The target is a bacterial DUF4258 domain-containing protein.

Target sequence: MKIQYSKHALAKIEERKIDKTLIERVLINAELTFYDIVNRTFVGISKVKIQEFETNLVVVYTKSEENFKIVTVYPCKNIEKEIKAKEKNRWIRI

Starting nanobody, numbered sequentially along the chain: DVQLQASGGGSVQAGGSLRLSCVASQNVQDVIFMGWYRQVPGSQRERVALILTMIPHNAGSVEGRFTISRDNAKNSIYLQMNNLKPEDSAVYYCRAVRNGDYWGQGTQVTVSS

Here is the predicted structure of the unmutated complex.
């Protein structure tokens, strides 16, 4: 498994102090996975702990065979609201 | 739009094998992914196997017993199911995602002890 990070993703990881091992865990075993038909990206989501706070980590990526490219990452506290908004016309649940 | 026709289900004894087929009504070389899902009454659909043109994601080996494959010339995907167990009994649905989300009608798989 080969993982590359976009410049934008690296900036978000540093800004939010996200451990890259959490991102790798989401890529391997996401609790939820969607496909974003607007961005043409996969979206992996898992509950994680960042600096003592429980949250959902959203990992936006493209994938080709065994290669992943992380486009962006973000924590999302109210994941149910995010999913409800995005599933209407952009995220297809896998 | 794409129509999917699933077939190949049936009844088998535990340890047996089945091969499911899903034929698309149109050329599907440009799909984002195709896959197989299953559902028992009272539960949500469960992903079984997935195939992408470029990206394997949770490549759908159920304990190494199931294998998904694709034949672009026939606009078809297949699910080879070996060493079947009673808990594999379900309706199996094929799915394609392209410019929308398309599902086959399902095919029943019943595995008896």
């Amino acid at each position: 498994m080969k993982i590359q990070y976009s410049k934008h993703a690296l900036a978000k990881i540093e800004e939010r102090k996200i451990d890259k091992t959490l991102i790798e865990r989401v890529l391997i075993n996401a609790e939820l996975t969607f496909y974003d038909i607007v961005n043409r990206t996969f979206v992996g989501i898992s509950k994680v702990k960042i600096q003592e706070f429980e949250t959902n980590l959203v990992v936006v990526y493209t994938k080709s065979e065994e290669n992943f490219k992380i486009v962006t990452v973000y924590p999302c506290k109210n994941i149910e609201k995010e999913i409800k908004a995005k599933e209407k016309n952009r995220w297809i649940r896998i | 739009d794409v129509q999917l026709q699933a077939s190949g289900g049936g009844s088998v004894q535990a340890g047996g094998s089945l091969r499911l087929s899903c034929v698309a009504s149109q050329n599907v070389q440009d799909v984002i992914f195709m896959g197989w899902y299953r559902q028992v009454p009272g539960s949500q659909r469960e992903r079984v196997a997935l195939i992408l043109t470029m990206i394997p994601h949770n490549a759908g080996s159920v304990e190494g017993r199931f294998t998904i494959s694709r034949d672009n010339a026939k606009n078809s995907i297949y699910l080879q199911m070996n060493n079947l167990k009673p808990e594999d009994s379900a309706v199996y649905y094929c799915r394609a995602v392209r410019n929308g989300d398309y599902w086959g009608q399902g095919t029943q798989v019943t595995v008896s002890s």

Every structure and binding outcome here is computed, not measured.

## Variant 1

What does L50I+I55E+P56H+R95Q do to the starting nanobody?

Prediction: Affinity is lower, so the start remains the incumbent. Originally, binder L50 rests against target I94, and CDR3's R95 hydrogen-bonds to the backbone of target R93. Glutamine may be too short to keep that bond, but the variant has no reliable pose to inspect.

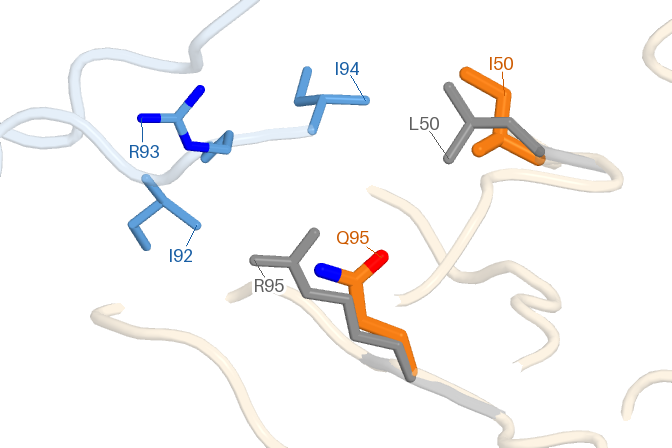
R95Q and L50I on the earlier pose near target I92, R93 and I94, with old side chains gray, new ones orange and target residues blue. In every panel, a dashed line is a polar contact in that particular model; the description keeps to bonds found in a majority of the models.

## Variant 2

How does I55L+N58H+R95D+D101E fare?

Prediction: Affinity falls, and the binder cannot be placed with confidence. Aspartate at 95 cannot donate a hydrogen bond as arginine does. However, CDR3's D101, which lies against target I92, also changes, so the cause is uncertain.

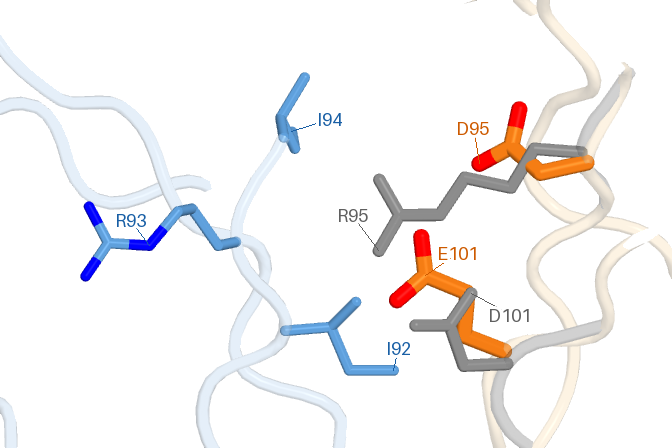
R95D and D101E on the earlier pose, near target I92, R93 and I94.

## Variant 3

What follows from L52V+I55T+P56I+H57L, all in CDR2?

Prediction: Affinity is higher, and this becomes the incumbent. Binder V52 keeps leucine's contact with target F42. Where I55 only grazed target K63 and E65, T55 hydrogen-bonds to K63, replacing the bond lost with H57. Binder I56 and L57 make no lasting contact. Threonine's hydroxyl may help, but no mutation is tested alone.

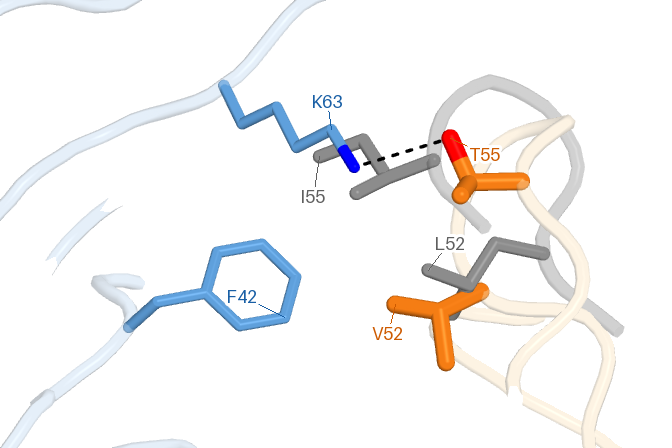
I55T and L52V near target F42 and K63, with the old binder laid onto the new pose.

## Variant 4

What is the effect of L50F+R95K+G100S+D101N?

Prediction: Affinity is far lower, with no dependable pose. Lysine keeps the charge at binder 95 but lacks arginine's flat, hydrogen-bonding guanidinium group. Added bulk at binder 50, near target I94, or the changes near target I37 and I92 could also contribute.

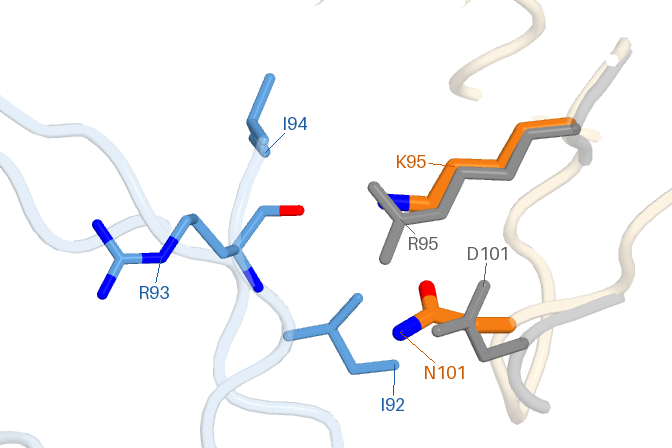
R95K and D101N on the earlier pose, near target I92, R93 and I94.

## Variant 5

How does I32R+V52W+R95E+G100Q compare with the incumbent?

Prediction: Affinity drops steeply, and no convincing pose emerges. In the incumbent, CDR1's I32 lies against target Y35 and F42, and V52 also meets F42. A charge and a bulky ring may fit this aromatic patch poorly, though losing R95 could suffice.

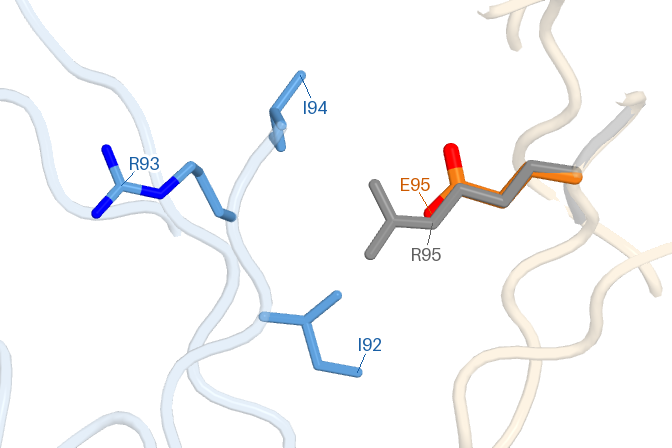
R95E on the earlier pose, near target I92, R93 and I94.

## Variant 6

What does N99K do in CDR3?

Prediction: Affinity is about the same, and the incumbent stays. Binder N99 skims target I37, while K99 has no persistent contact. The pose shifts: binder I32 trades target F42 for I37, and binder F33 and R47 gain target I92 and I94, respectively. The T55 bond to target K63 and the D101 contact with target I92 disappear. These changes apparently balance.

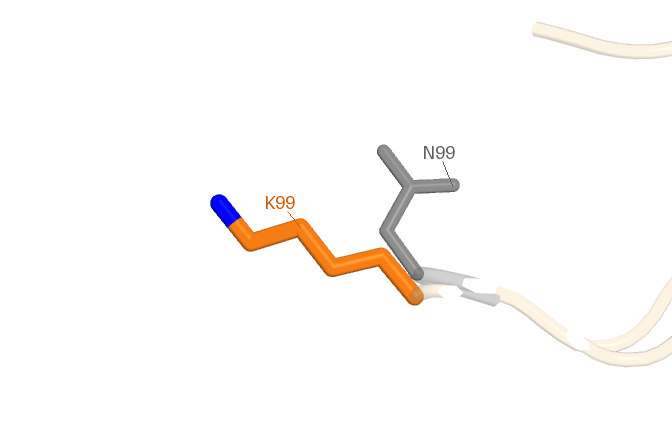
N99K with the old binder laid onto the new pose, and no target residue close enough to draw.

## Variant 7

What happens with R95S alone?

Prediction: Affinity is lower, and the pose becomes uncertain. This isolates binder position 95. Serine probably cannot reach the backbone of target R93, suggesting that arginine's bond anchors the complex.

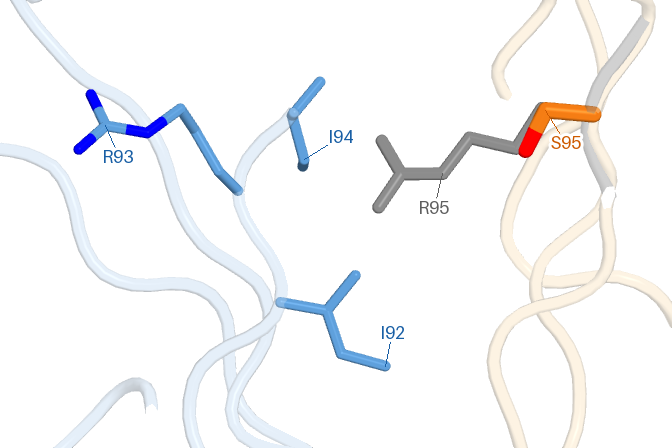
R95S on the earlier pose, near target I92, R93 and I94.

## Variant 8

Where does T53R+M54E leave affinity?

Prediction: Affinity rises, giving a new incumbent. Binder T53 only brushed target F42, K63 and E65. R53 lies against target Y35 and hydrogen-bonds to it, despite the like charge of target R40 nearby. Position 54 makes no lasting contact before or after.

The pose shifts, with the same gains and losses elsewhere as in variant 6. Since those brought no benefit there, R53 is the likelier contributor, though it is not separated from E54.

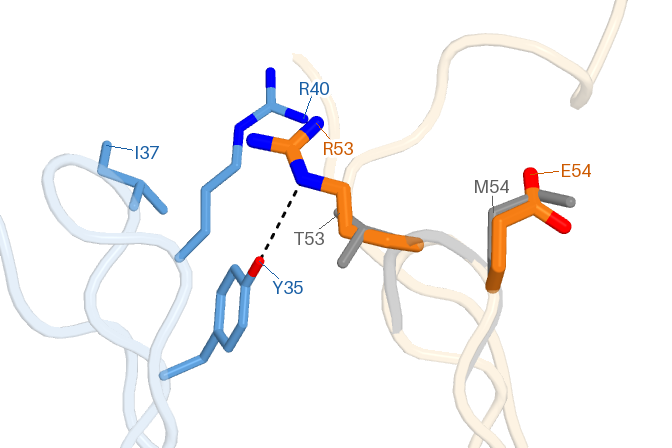
T53R and M54E near target Y35, I37 and R40, with the old binder laid onto the new pose.

## Variant 9

What comes of I32V+R53W+L57Y+R95E?

Prediction: Affinity is much lower, with no trustworthy pose. In the incumbent, binder I32 touches target Y35, I37 and I92, and L57 now rests on target F42 and K63. Both change along with the hydrogen-bonding arginines, so the blame cannot be divided.

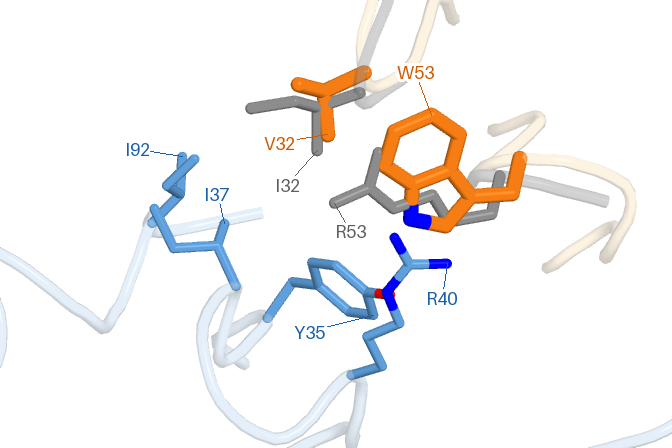
R53W and I32V on the earlier pose, near target Y35, I37, R40 and I92.

## Variant 10

How does the binder respond to F33Y+V52A?

Prediction: A large fall in affinity follows, and placement is uncertain. Binder F33 sits against target I92 and I94, where tyrosine's hydroxyl may be hard to accommodate. Alanine also shortens binder V52, which touches target Y35 and F42. Either could matter.

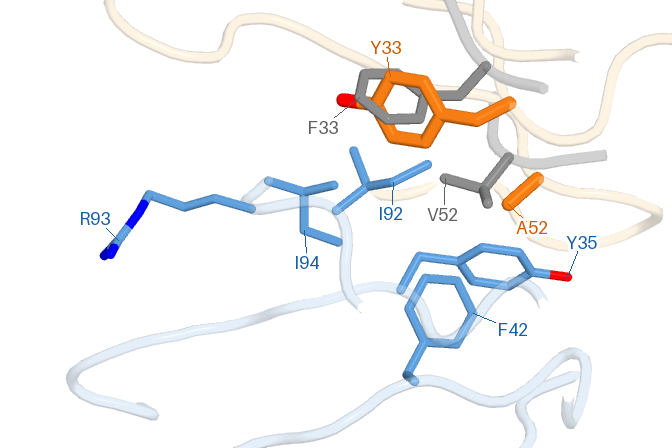
F33Y and V52A near target Y35, F42, I92, R93 and I94.

## Variant 11

What does T55D change?

Prediction: Affinity is lower. Binder T55 nestles against target F42 and K63 and hydrogen-bonds to the K63 backbone. D55 merely grazes K63, and binder R53 loses its packing against target Y35. Threonine's shape and hydroxyl seem more useful than a negative charge near the lysine.

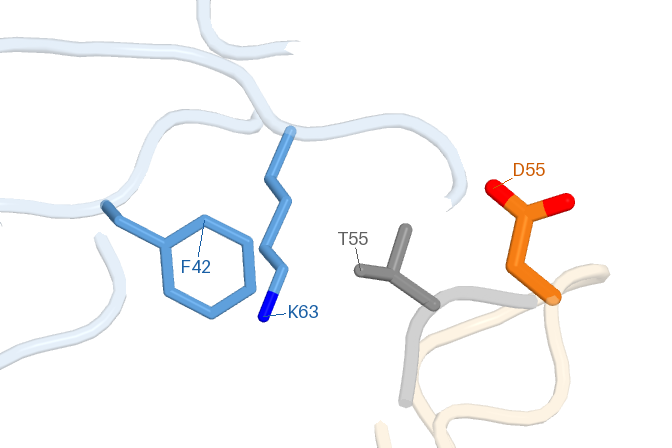
T55D near target F42 and K63.

## Variant 12

What is the result of I56Y+L57Y?

Prediction: Affinity decreases sharply. Binder Y56 only brushes target K63, losing the hydrogen bond made by the I56 backbone. Y57 gives up leucine's contacts with target F42 and K63 for faint ones with target T33 and Y61. The rings together may be too bulky for this loop to sit closely.

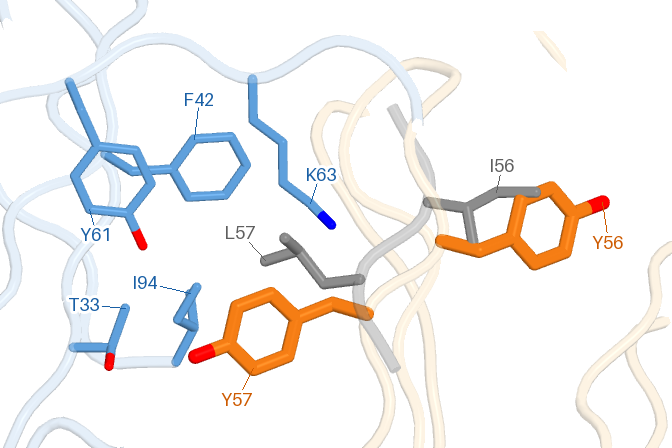
L57Y and I56Y near target T33, F42, Y61, K63 and I94.

## Variant 13

How does F33L fare in CDR1?

Prediction: Affinity is higher, and the variant takes over as incumbent. Binder L33 keeps phenylalanine's contact with target I94 but loses I92. The contacts do not explain the gain, though a smaller, flexible hydrophobic side chain may fit more comfortably.

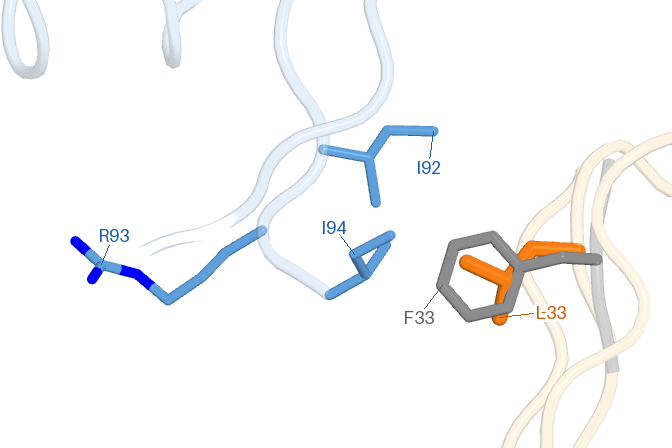
F33L near target I92, R93 and I94.

## Variant 14

What does Q29S+N99S do?

Prediction: Affinity is essentially unchanged, so neither mutation is kept. These binder positions, in CDR1 and CDR3, have no stable target contact before or after, which probably explains the tolerance.

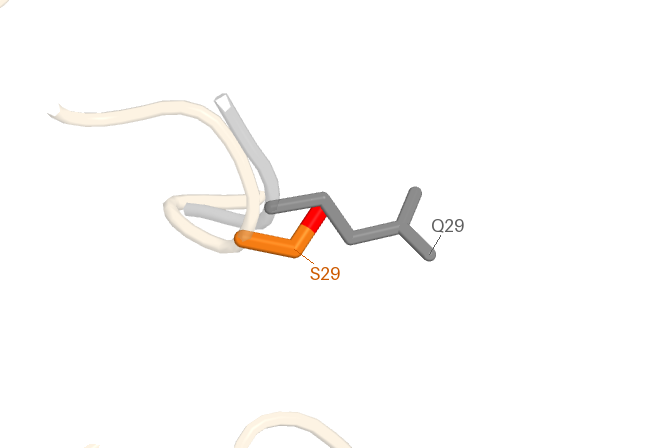
Q29S, with no target residue close enough to draw.

## Variant 15

What is the effect of L33G?

Prediction: Affinity declines. Glycine removes the binder's contact with target I94 at this position. Binder R53 also loses its hydrogen bond to target Y35, although the I56 backbone gains one to target K63. Position 33 appears to need some hydrophobic bulk.

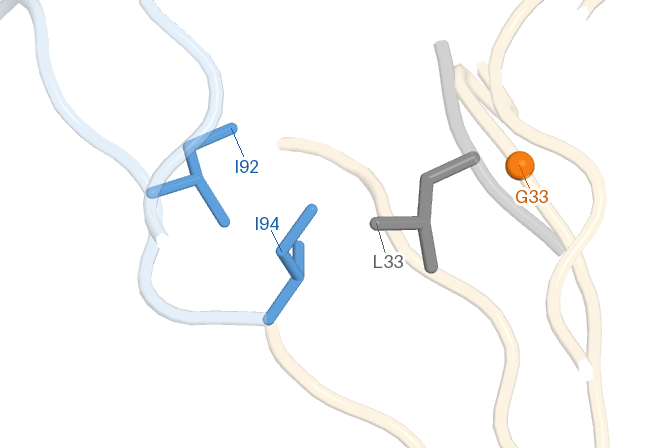
L33G near target I92 and I94.

## Variant 16

How does R53E+T55F+R95I+V97L compare?

Prediction: Affinity is far lower, without a credible pose. The binder side chains that hydrogen-bond to target Y35, K63 and R93 are replaced, and V97 grows beside target I92. Any attraction between binder E53 and target R40 seems insufficient to compensate.

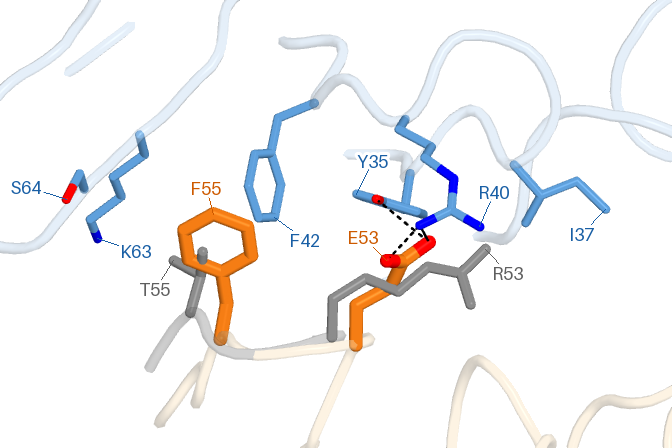
R53E and T55F near target Y35, I37, R40, F42, K63 and S64.

## Variant 17

What happens with L57A?

Prediction: The result is lower affinity. Binder L57 lies against target F42 and K63, whereas alanine holds neither. Leucine's length probably lets it cover the ring and the lysine's hydrocarbon stem.

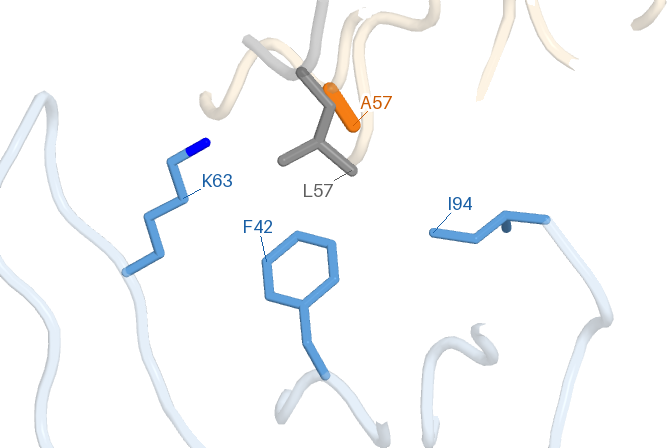
L57A near target F42, K63 and I94.

## What the target wants

Variant 13 is the best design, carrying F33L+L52V+T53R+M54E+I55T+P56I+H57L. Its modelled interface is confident, and its predicted affinity is far higher than the start's.

Final sequence: DVQLQASGGGSVQAGGSLRLSCVASQNVQDVILMGWYRQVPGSQRERVALIVRETILNAGSVEGRFTISRDNAKNSIYLQMNNLKPEDSAVYYCRAVRNGDYWGQGTQVTVSS

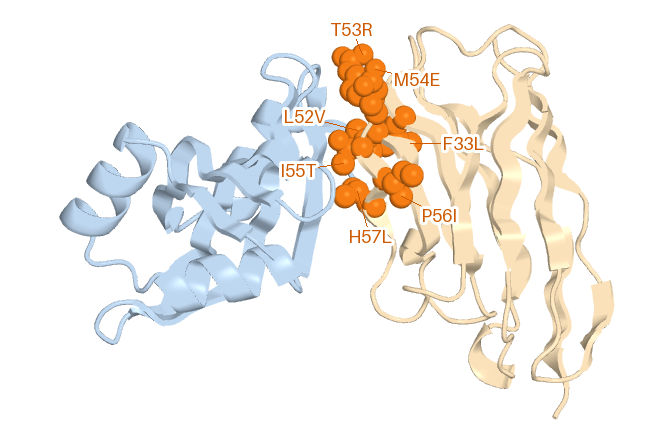
The final complex, with the target pale blue, the binder pale orange and side chains that differ from the start as orange spheres.

The predictions favor hydrophobic cover over this largely strand-based site. Binder I32 spans target Y35, I37 and I92, and binder V97 also meets I92. Binder L33, Y37, R47 and L50 gather around target I94. At position 33, leucine does better than phenylalanine or glycine.

In CDR2, they favor V52 against target Y35 and F42, with T55 and L57 against target F42 and K63. Hydrogen bonds run from binder R53 to target Y35, from T55 to the target K63 backbone, and from R95 to the target R93 backbone. Binder positions 29 and 99 appear tolerant.

Above all, the predictions argue against replacing binder R95, since every variant that does so loses a reliable pose. They also disfavor aspartate at 55, stripping back the side chain at 33 or 57, and the combinations Y33 with A52 and Y56 with Y57.